# Fitting a nanobody to a VOC domain protein

The starting design is a nanobody that sits against several strands and nearby loops of its target, a VOC domain-containing protein from the Terrabacteria group.

Target sequence: MNQTLEVAFLGVSDVDVSKDFYTRAGFNPDHDSVVHEGLRFVQMTPPGSGCSIAFGEGITEVVPGGAHLMLCADDITAARQHLLDAGFDVSEVDVQPWGHFVYFSDPDGNRWNVQYLPHRHTND

Starting nanobody: QLQLVESGGGLVQAGGSLRLSCTASGSTYYEGWFRQGPGKEREFVAYINLILGKTYYADSVKGRFTISRDNAKNTLYLQMNSLKSEDTAVYYCAAVRMGRIFELVWGKGTRVTVSS

Modelled complex:
């Protein structure tokens, strides 16, 4: 059975603050829909990803700040610079034998890293 | 491509009951009922969060209306009891699904008239 992970729900405390943060991080703001007072859906997708994040009002019980998520990038230096230019507090590049990583957090403390995996880029 | 079809509206005397139905053409995450009375804005009535299995009601209908779902038929129900003239409205169902294709869909509505 082949399956895809389509949407991951994040806990956030302020939907507009988080939408702005993820827009500056490079996520596409695919949808922002208010069905009624207290019921709002925001869906955002990293370019090239088949999986989105979602947050909003009345849609999840996920506690703000509890997520640990990872992105892959082809160019870790460019990815880090983009985040720095957007005003993020971004770690130095962490170089390991299995990959290169940078780390950042969203306003609620949801943790992210961006990773470059050398073996994905040989002869591709 | 998600479609919603309401039915069950009609004329009923105050104190009476009606059951509205809304059949969805596909899977959803959230389903709800809203209504618009004469000269009023559309207002929330009840919804069910199918991910969490939780139901929510507007204060004006709490204790009188019950939202429920038949998952085998993809059909949402609104059981309306102890109807009042203030419940006269066009009732709309709405559904949301999220994923690769986001869809927010409203039905065309079914009219409920509560007479004295």
């Amino acid at each position: 059975m082949n399956q895809t992970l389509e949407v991951a729900f994040l806990g956030v405390s302020d939907v507009d603050v988080s939408k702005d943060f993820y827009t500056r991080a490079g996520f596409n703001p695919d949808h922002d829909s208010v069905v009624h007072e207290g019921l709002r859906f925001v869906q955002m997708t990293p370019p090239g990803s088949g999986c989105s994040i979602a947050f909003g009002e009345g849609i999840t019980e996920v506690v703000p700040g509890g997520a640990h998520l990872m992105l892959c990038a082809d160019d870790i230096t460019a990815a880090r610079q983009h985040l720095l230019d957007a005003g993020f507090d971004v770690s130095e590049v962490d170089v390991q034998p299995w990959g290169h990583f940078v780390y950042f957090s969203d306003p609620d403390g949801n943790r992210w890293n961006v990773q470059y995996l050398p073996h994905r880029h040989t002869n591709d | 491509q998600l479609q919603l079809v309401e039915s069950g509206g009609g004329l009923v005397q105050a104190g009476g009951s009606l059951r509205l139905s809304c059949t969805a053409s596909g899977s959803t995450y959230y389903e709800g009922w809203f209504r618009q009375g004469p000269g009023k804005e559309r207002e929330f009535v009840a919804y069910i969060n199918l991910i969490l299995g939780k139901t929510y009601y507007a204060d004006s209908v709490k204790g009188r209306f019950t939202i429920s779902r038949d998952n085998a038929k993809n059909t949402l129900y609104l059981q309306m009891n102890s109807l009042k003239s203030e419940d006269t409205a066009v009732y709309y169902c709405a559904a949301v699904r999220m994923g690769r294709i986001f869809e927010l869909v409203w039905g065309k509505g079914t009219r409920v008239t509560v007479s004295s």

Residues are numbered sequentially along each chain, not by an antibody scheme. The binder's Tyr30, in the first binding loop (CDR1), joins Val96 and Met98 of CDR3 around target Phe41. Further along CDR3, Phe102 rests on target His31 and Ser33, and Leu104 on target Val35. Framework residues cover target Val35, His36 and Leu39, while Lys54 in CDR2 forms a salt bridge with target Glu61.

All structures here, and all verdicts on whether a swap helps binding, are computed rather than measured. Each candidate is compared with the parent, the best design so far.

## Candidate 1

What happens with Y30P/V96D/L104I?

Prediction: The candidate comes out behind, with no reliable pose. In the parent, Tyr30 and Val96 both lie against target Phe41, and Tyr30 also hydrogen-bonds to the backbone of target Ile59. Losing that ring and placing a charge beside Phe41 are plausible costs, though the milder swap over target Val35 may contribute.

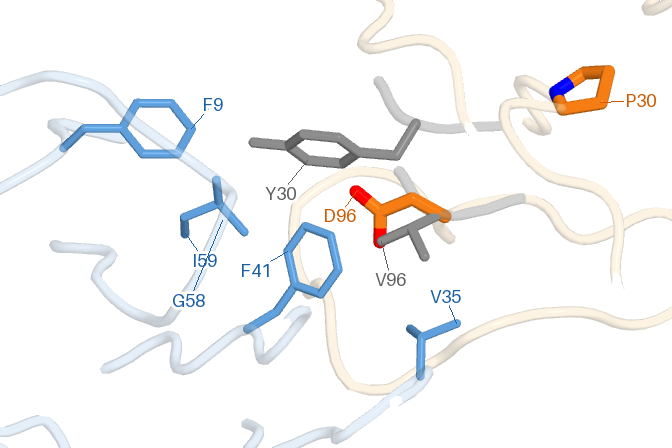
Y30P/V96D laid onto the parent's pose near target Phe41 and Ile59, with old side chains gray, new ones orange and target residues blue. Here and below, any dashes link polar atoms that lie close in one sampled model; the text counts only contacts that most of the models share.

## Candidate 2

How does E31Q/I101L/F102I fare?

Prediction: It is disfavored by the calculation and cannot be placed with confidence. Of the three original residues, only Phe102 has steady target partners, His31 and Ser33. That makes it tempting to blame the lost ring, but the other swaps could matter through loop shape.

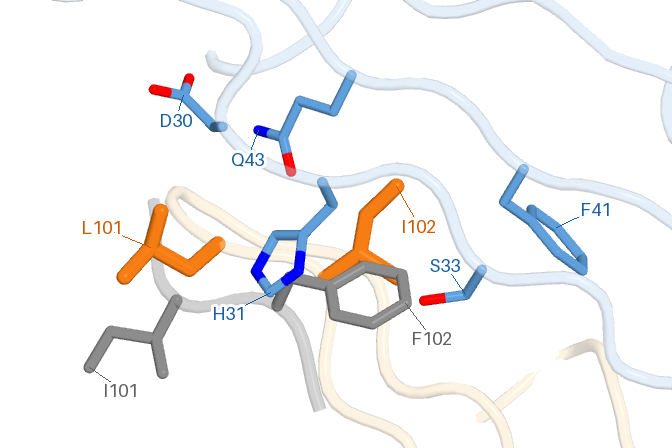
F102I and I101L near target His31, Ser33 and Gln43.

## Candidate 3

Does Y47L/L52K/L104W help or hurt?

Prediction: It falls behind the parent, and its position on the target is uncertain. Separate contacts are altered together: binder Tyr47 on target Leu39, Leu52 on target Glu61, and Leu104 on target Val35. Lysine near a glutamate looks attractive on paper, but opposite charges alone do not ensure a fit.

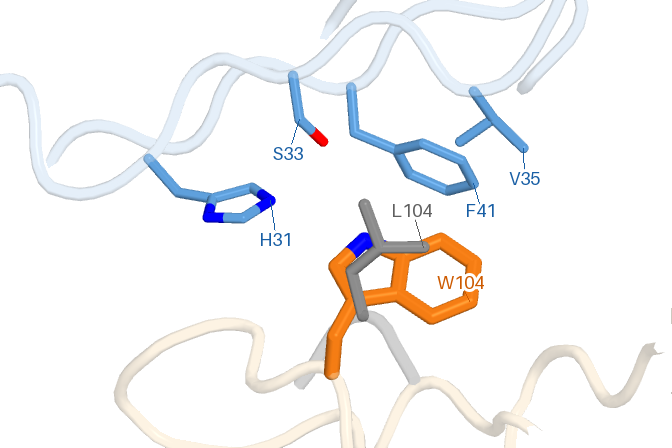
L104W near target His31, Ser33, Val35 and Phe41.

## Candidate 4

What about Y47F/L52K/V96I?

Prediction: The calculation disfavors it and finds no dependable pose. The swaps facing target Leu39 and Phe41 are conservative, removing a hydroxyl and adding a carbon. Suspicion therefore leans toward L52K, shared with the previous candidate, although it is never tested alone.

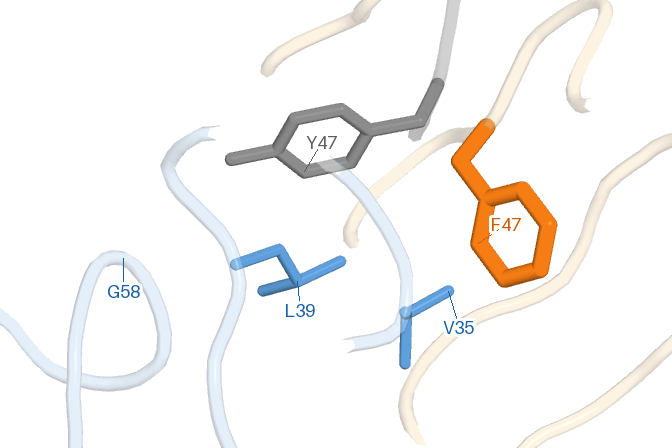
Y47F beside target Val35, Leu39 and Gly58.

## Candidate 5

Where does Y47G/G99A/R100H land?

Prediction: It comes out about level, so the parent stays. Gly47 gives up the contact with target Leu39, and the backbone hydrogen bond to target Gln43 passes from binder position 99 to His100, which also bonds to the backbone of target Gly50. The pose shifts, bringing binder Tyr29 onto target Phe41 but breaking the Lys54 salt bridge. Gains and losses seem to cancel.

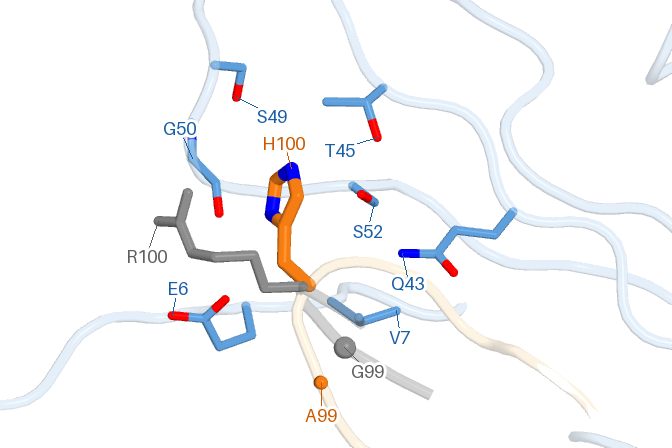
R100H and G99A near target Val7, Gln43 and Gly50.

## Candidate 6

What is the effect of L52N/F102N?

Prediction: This pair comes out behind, without a convincing pose. Leu52 lay against target Glu61, and Phe102 against target His31 and Ser33. Small, polar asparagine probably covers these surfaces less well and costs more to pull out of water.

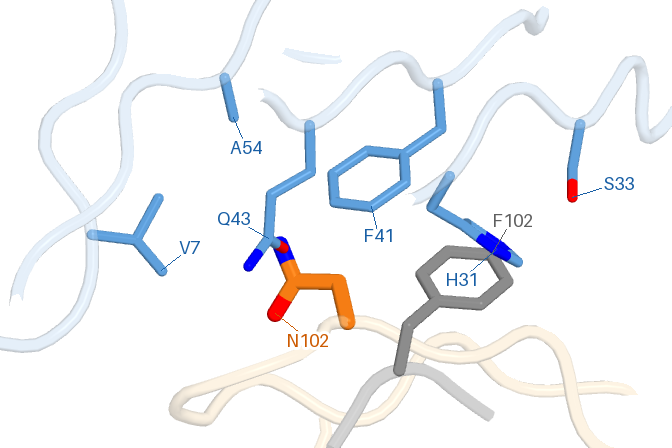
F102N near target His31, Ser33, Phe41 and Gln43.

## Candidate 7

How does Y30Q/F102D compare with the parent?

Prediction: It is disfavored, and no clear placement emerges. The binder loses one ring from target Phe41 and Ile59 and another from target His31 and Ser33. Polar or charged replacements likely make poor substitutes for that broad packing.

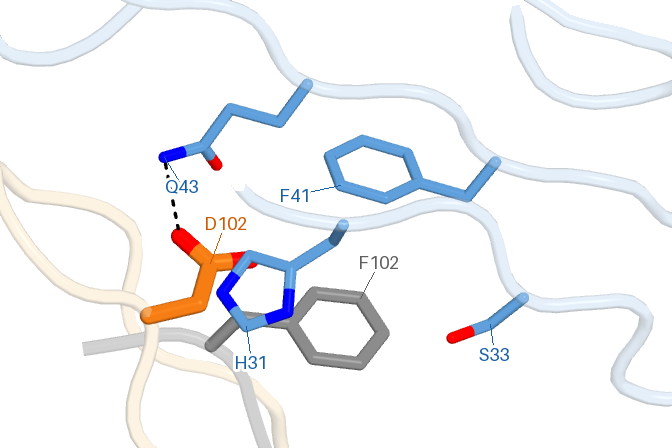
F102D near target His31, Ser33, Phe41 and Gln43.

## Candidate 8

What follows from G99R/R100K/L104S?

Prediction: The candidate trails the parent and has no trustworthy pose. Gly99 bonded to target Gln43 through its backbone, a close approach that arginine may crowd. Serine also removes most of the hydrophobic side chain over target Val35. R100K keeps the charge of a residue that only grazed the target.

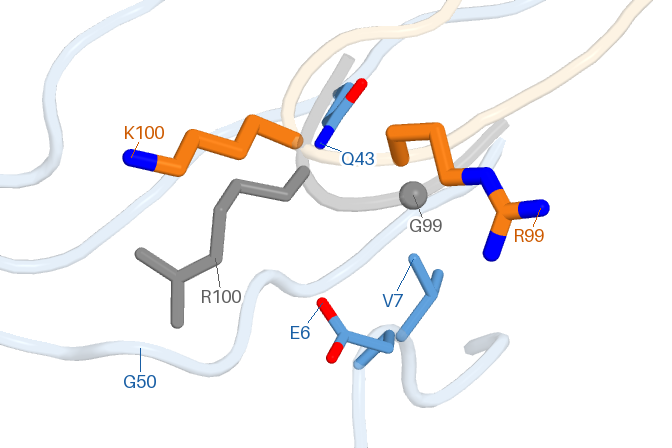
R100K and G99R near target Glu6, Val7, Gln43 and Gly50.

## Candidate 9

How does the calculation treat M98D/G99A/R100L?

Prediction: It disfavors the set and leaves the pose unresolved. Met98 lay across target Phe41 and Gln43, so aspartate again brings a charge toward that aromatic ring. This is a reasonable suspect, though the neighboring swaps may also disturb the loop's hydrogen bond to Gln43.

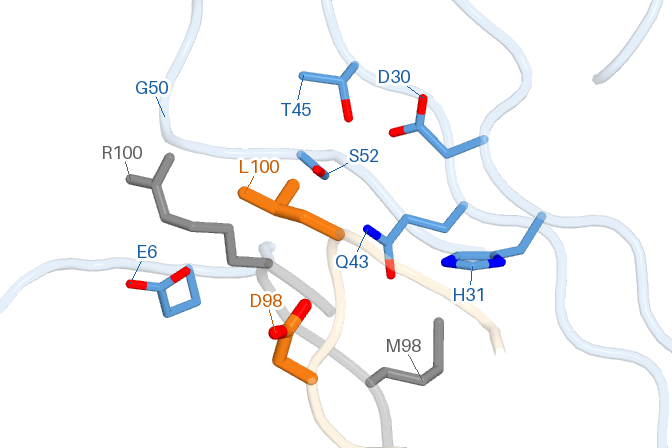
R100L and M98D near target Glu6, His31, Gln43 and Gly50.

## Candidate 10

What does Y47F/G99A do?

Prediction: The result is roughly a tie, and the parent is kept. Phe47 still meets target Leu39 and adds Val35, while Ala99 loses the hydrogen bond to target Gln43. In a shifted pose, binder Asn49 bonds to the backbone of target Gly58, and the Lys54 salt bridge disappears. Both swaps appear tolerable, which points toward their companions in candidates 4 and 9.

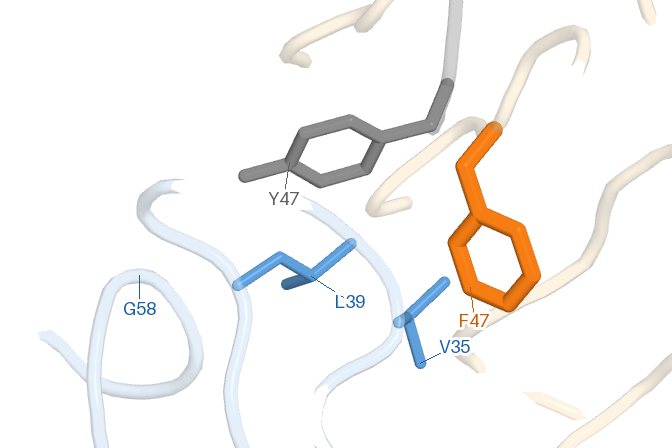
Y47F beside target Val35, Leu39 and Gly58.

## Candidate 11

Which way does Y30F/N49I/F102I go?

Prediction: It finishes about even and is not carried forward. Phe30 lies on target Val35, Leu39 and Phe41, while binder Tyr29 takes over the hydrogen bond to the backbone of target Ile59. Ile49 only brushes the target, as asparagine did. Ile102 keeps target His31 and gains Gln43, so a ring seems unnecessary at binder position 102.

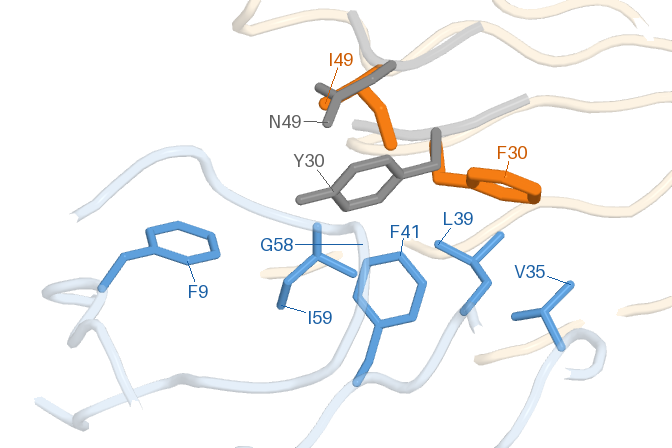
Y30F and N49I near target Val35, Leu39, Phe41 and Ile59.

## Candidate 12

What happens with N49L/V96I/L104Y?

Prediction: This candidate comes out far ahead and becomes the parent. Leu49 rests against target Ile59, which asparagine hardly reached. Ile96 stays on target Phe41 with a larger side chain, and Tyr104 spans target Ser33 as well as Val35.

Elsewhere, binder Tyr29 settles on target Phe41 and bonds to the backbone of Ile59, and binder Phe102 reaches target Gln43. Binder Ile51, Leu52 and Met98 let go of target Phe9, Glu61 and Gln43, respectively. Fuller coverage of the hydrophobic patch probably outweighs those losses, but no single swap can take the credit.

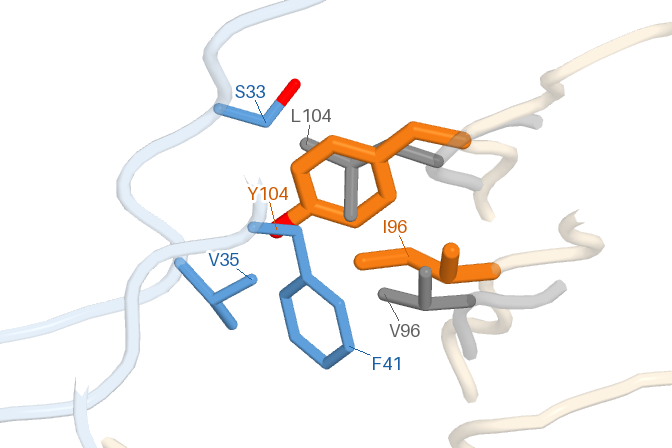
L104Y and V96I near target Ser33, Val35 and Phe41.

## Candidate 13

How does Y47L/G99Y fare on this parent?

Prediction: It is strongly disfavored, with no reliable pose. Leucine replaces a ring that covered target His36 and Leu39. Tyrosine replaces the glycine whose backbone bonded to target Gln43, and may be too bulky for that part of CDR3.

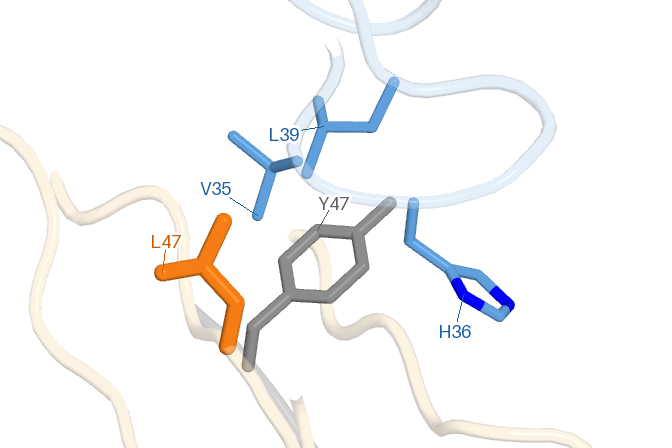
Y47L beside target Val35, His36 and Leu39.

## Candidate 14

Where does Y47L/L52H/I96L land?

Prediction: It lands far behind. Leu47 keeps target Leu39 but trades His36 for Val35, and His52 loses the contact leucine made with target Thr60. Leu96 still touches target Phe41, yet binder Met98 comes away from target Phe9 and Phe41, and binder Tyr30 from target Leu39. New contacts from binder Leu49 and Tyr56 apparently do not make up for this disturbed packing.

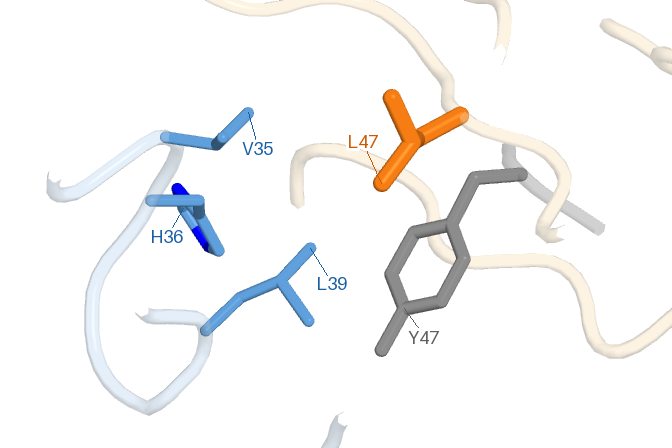
Y47L with target Val35, His36 and Leu39.

## Candidate 15

What is the effect of I96E/R100G?

Prediction: The calculation disfavors it heavily and cannot settle on a pose. Glutamate puts a charge where Ile96 met target Phe41, echoing the aspartate of candidate 1. Arg100 bonded to target Glu6 through its backbone. Glycine could do the same in principle, but may leave the loop too flexible.

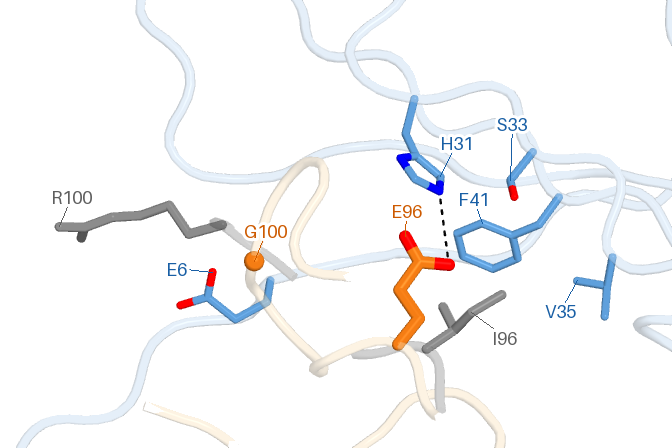
I96E and R100G near target Glu6, Val35 and Phe41.

## Candidate 16

Does Y30F/I51Q/F102L help or hurt?

Prediction: It is favored, and all three swaps pass into the new parent. Phe30 keeps target Val35 and Leu39, and Leu102 keeps target His31 and Gln43, though both lose Phe41 in this model. Binder position 51 has no steady partner before or after. Tyr104 now extends to target His31, perhaps using room left by the smaller Leu102.

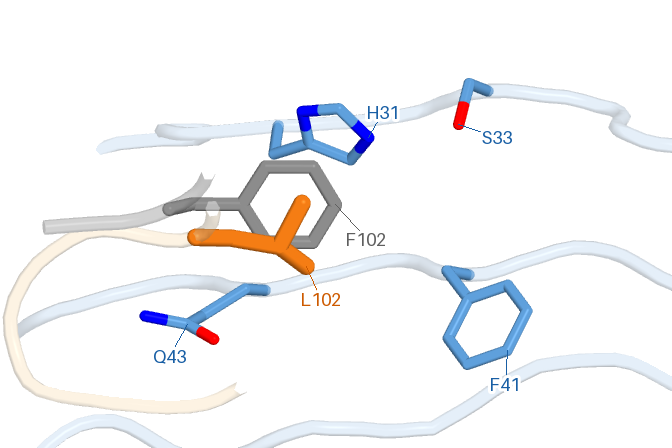
F102L near target His31, Ser33, Phe41 and Gln43.

## Candidate 17

What about I96V/L102I/Y104L?

Prediction: It comes out behind the parent. Val96 still meets target Phe41, and Ile102 holds target His31 and Gln43, even adding a backbone hydrogen bond to the latter. Leu104, however, touches only target Val35, where tyrosine also covered His31 and Ser33. That shrinking footprint is the likeliest cost, though it is not isolated.

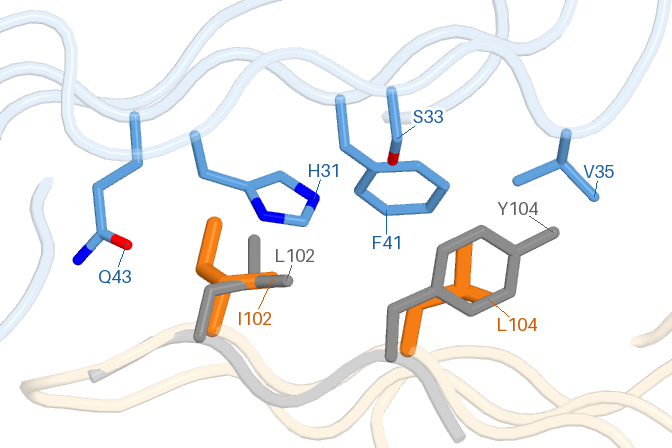
Y104L and L102I near target His31, Ser33, Val35 and Gln43.

## Candidate 18

What does L50I/T55I do?

Prediction: The pair comes out ahead, and both swaps are kept. Neither CDR2 position has a steady target contact before or after, so contacts do not explain the gain. An effect on loop shape is possible.

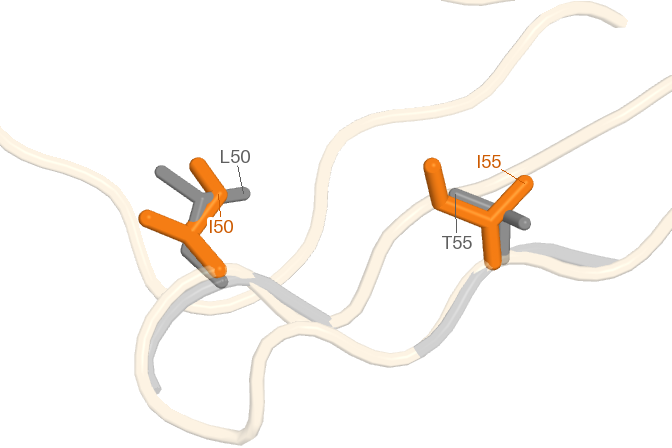
L50I and T55I, with no target residue close enough to be drawn.

## What this target asks of a binder

Candidate 18 is the best design overall, carrying Y30F/N49L/L50I/I51Q/T55I/V96I/F102L/L104Y. It comes out far ahead of the start in the prediction, with moderate confidence in its modelled interface.

Final nanobody: QLQLVESGGGLVQAGGSLRLSCTASGSTYFEGWFRQGPGKEREFVAYILIQLGKIYYADSVKGRFTISRDNAKNTLYLQMNSLKSEDTAVYYCAAIRMGRILEYVWGKGTRVTVSS

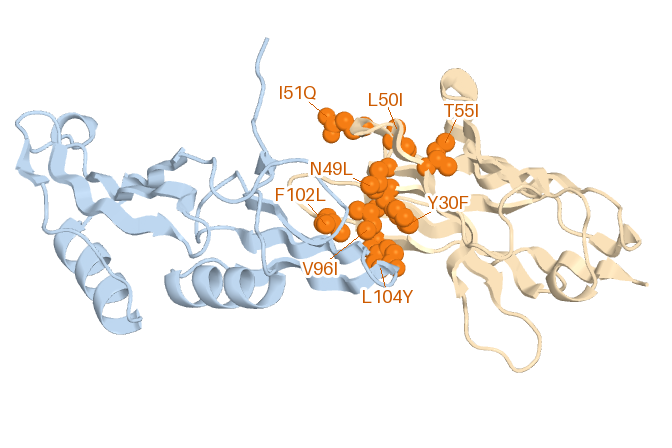
The final complex, with the target pale blue, the binder pale orange and side chains that differ from the start as orange spheres.

The predictions favor hydrophobic cover centered on target Phe41. In the final model, binder Tyr29, Phe30, Ile96 and Met98 all touch that ring. Tyr29 and Met98 also reach target Phe9, and Phe30 reaches target Val35 and Leu39. Binder Phe34, Phe44 and Tyr47 continue the aromatic surface over target Val35, His36 and Leu39.

Along target His31, Ser33 and Val35, the favored designs place a tyrosine at binder position 104, with a hydrophobic neighbor such as leucine at 102. Polar links border this packing: binder Tyr29 bonds to the backbone of target Ile59, the backbones of Gly99 and Arg100 bond to target Gln43 and Glu6, and Lys54 pairs with target Glu61.

Because swaps always came in groups, the cautions are inferences. Candidates fall behind whenever they replace binder Leu52 or put leucine at 47, although glycine and phenylalanine at 47 each appear in a tie. On firmer chemical grounds, the predictions favor keeping binder position 99 small, avoiding small polar side chains at 102 and 104, and keeping acidic residues out of 96 and 98, where they would face target Phe41.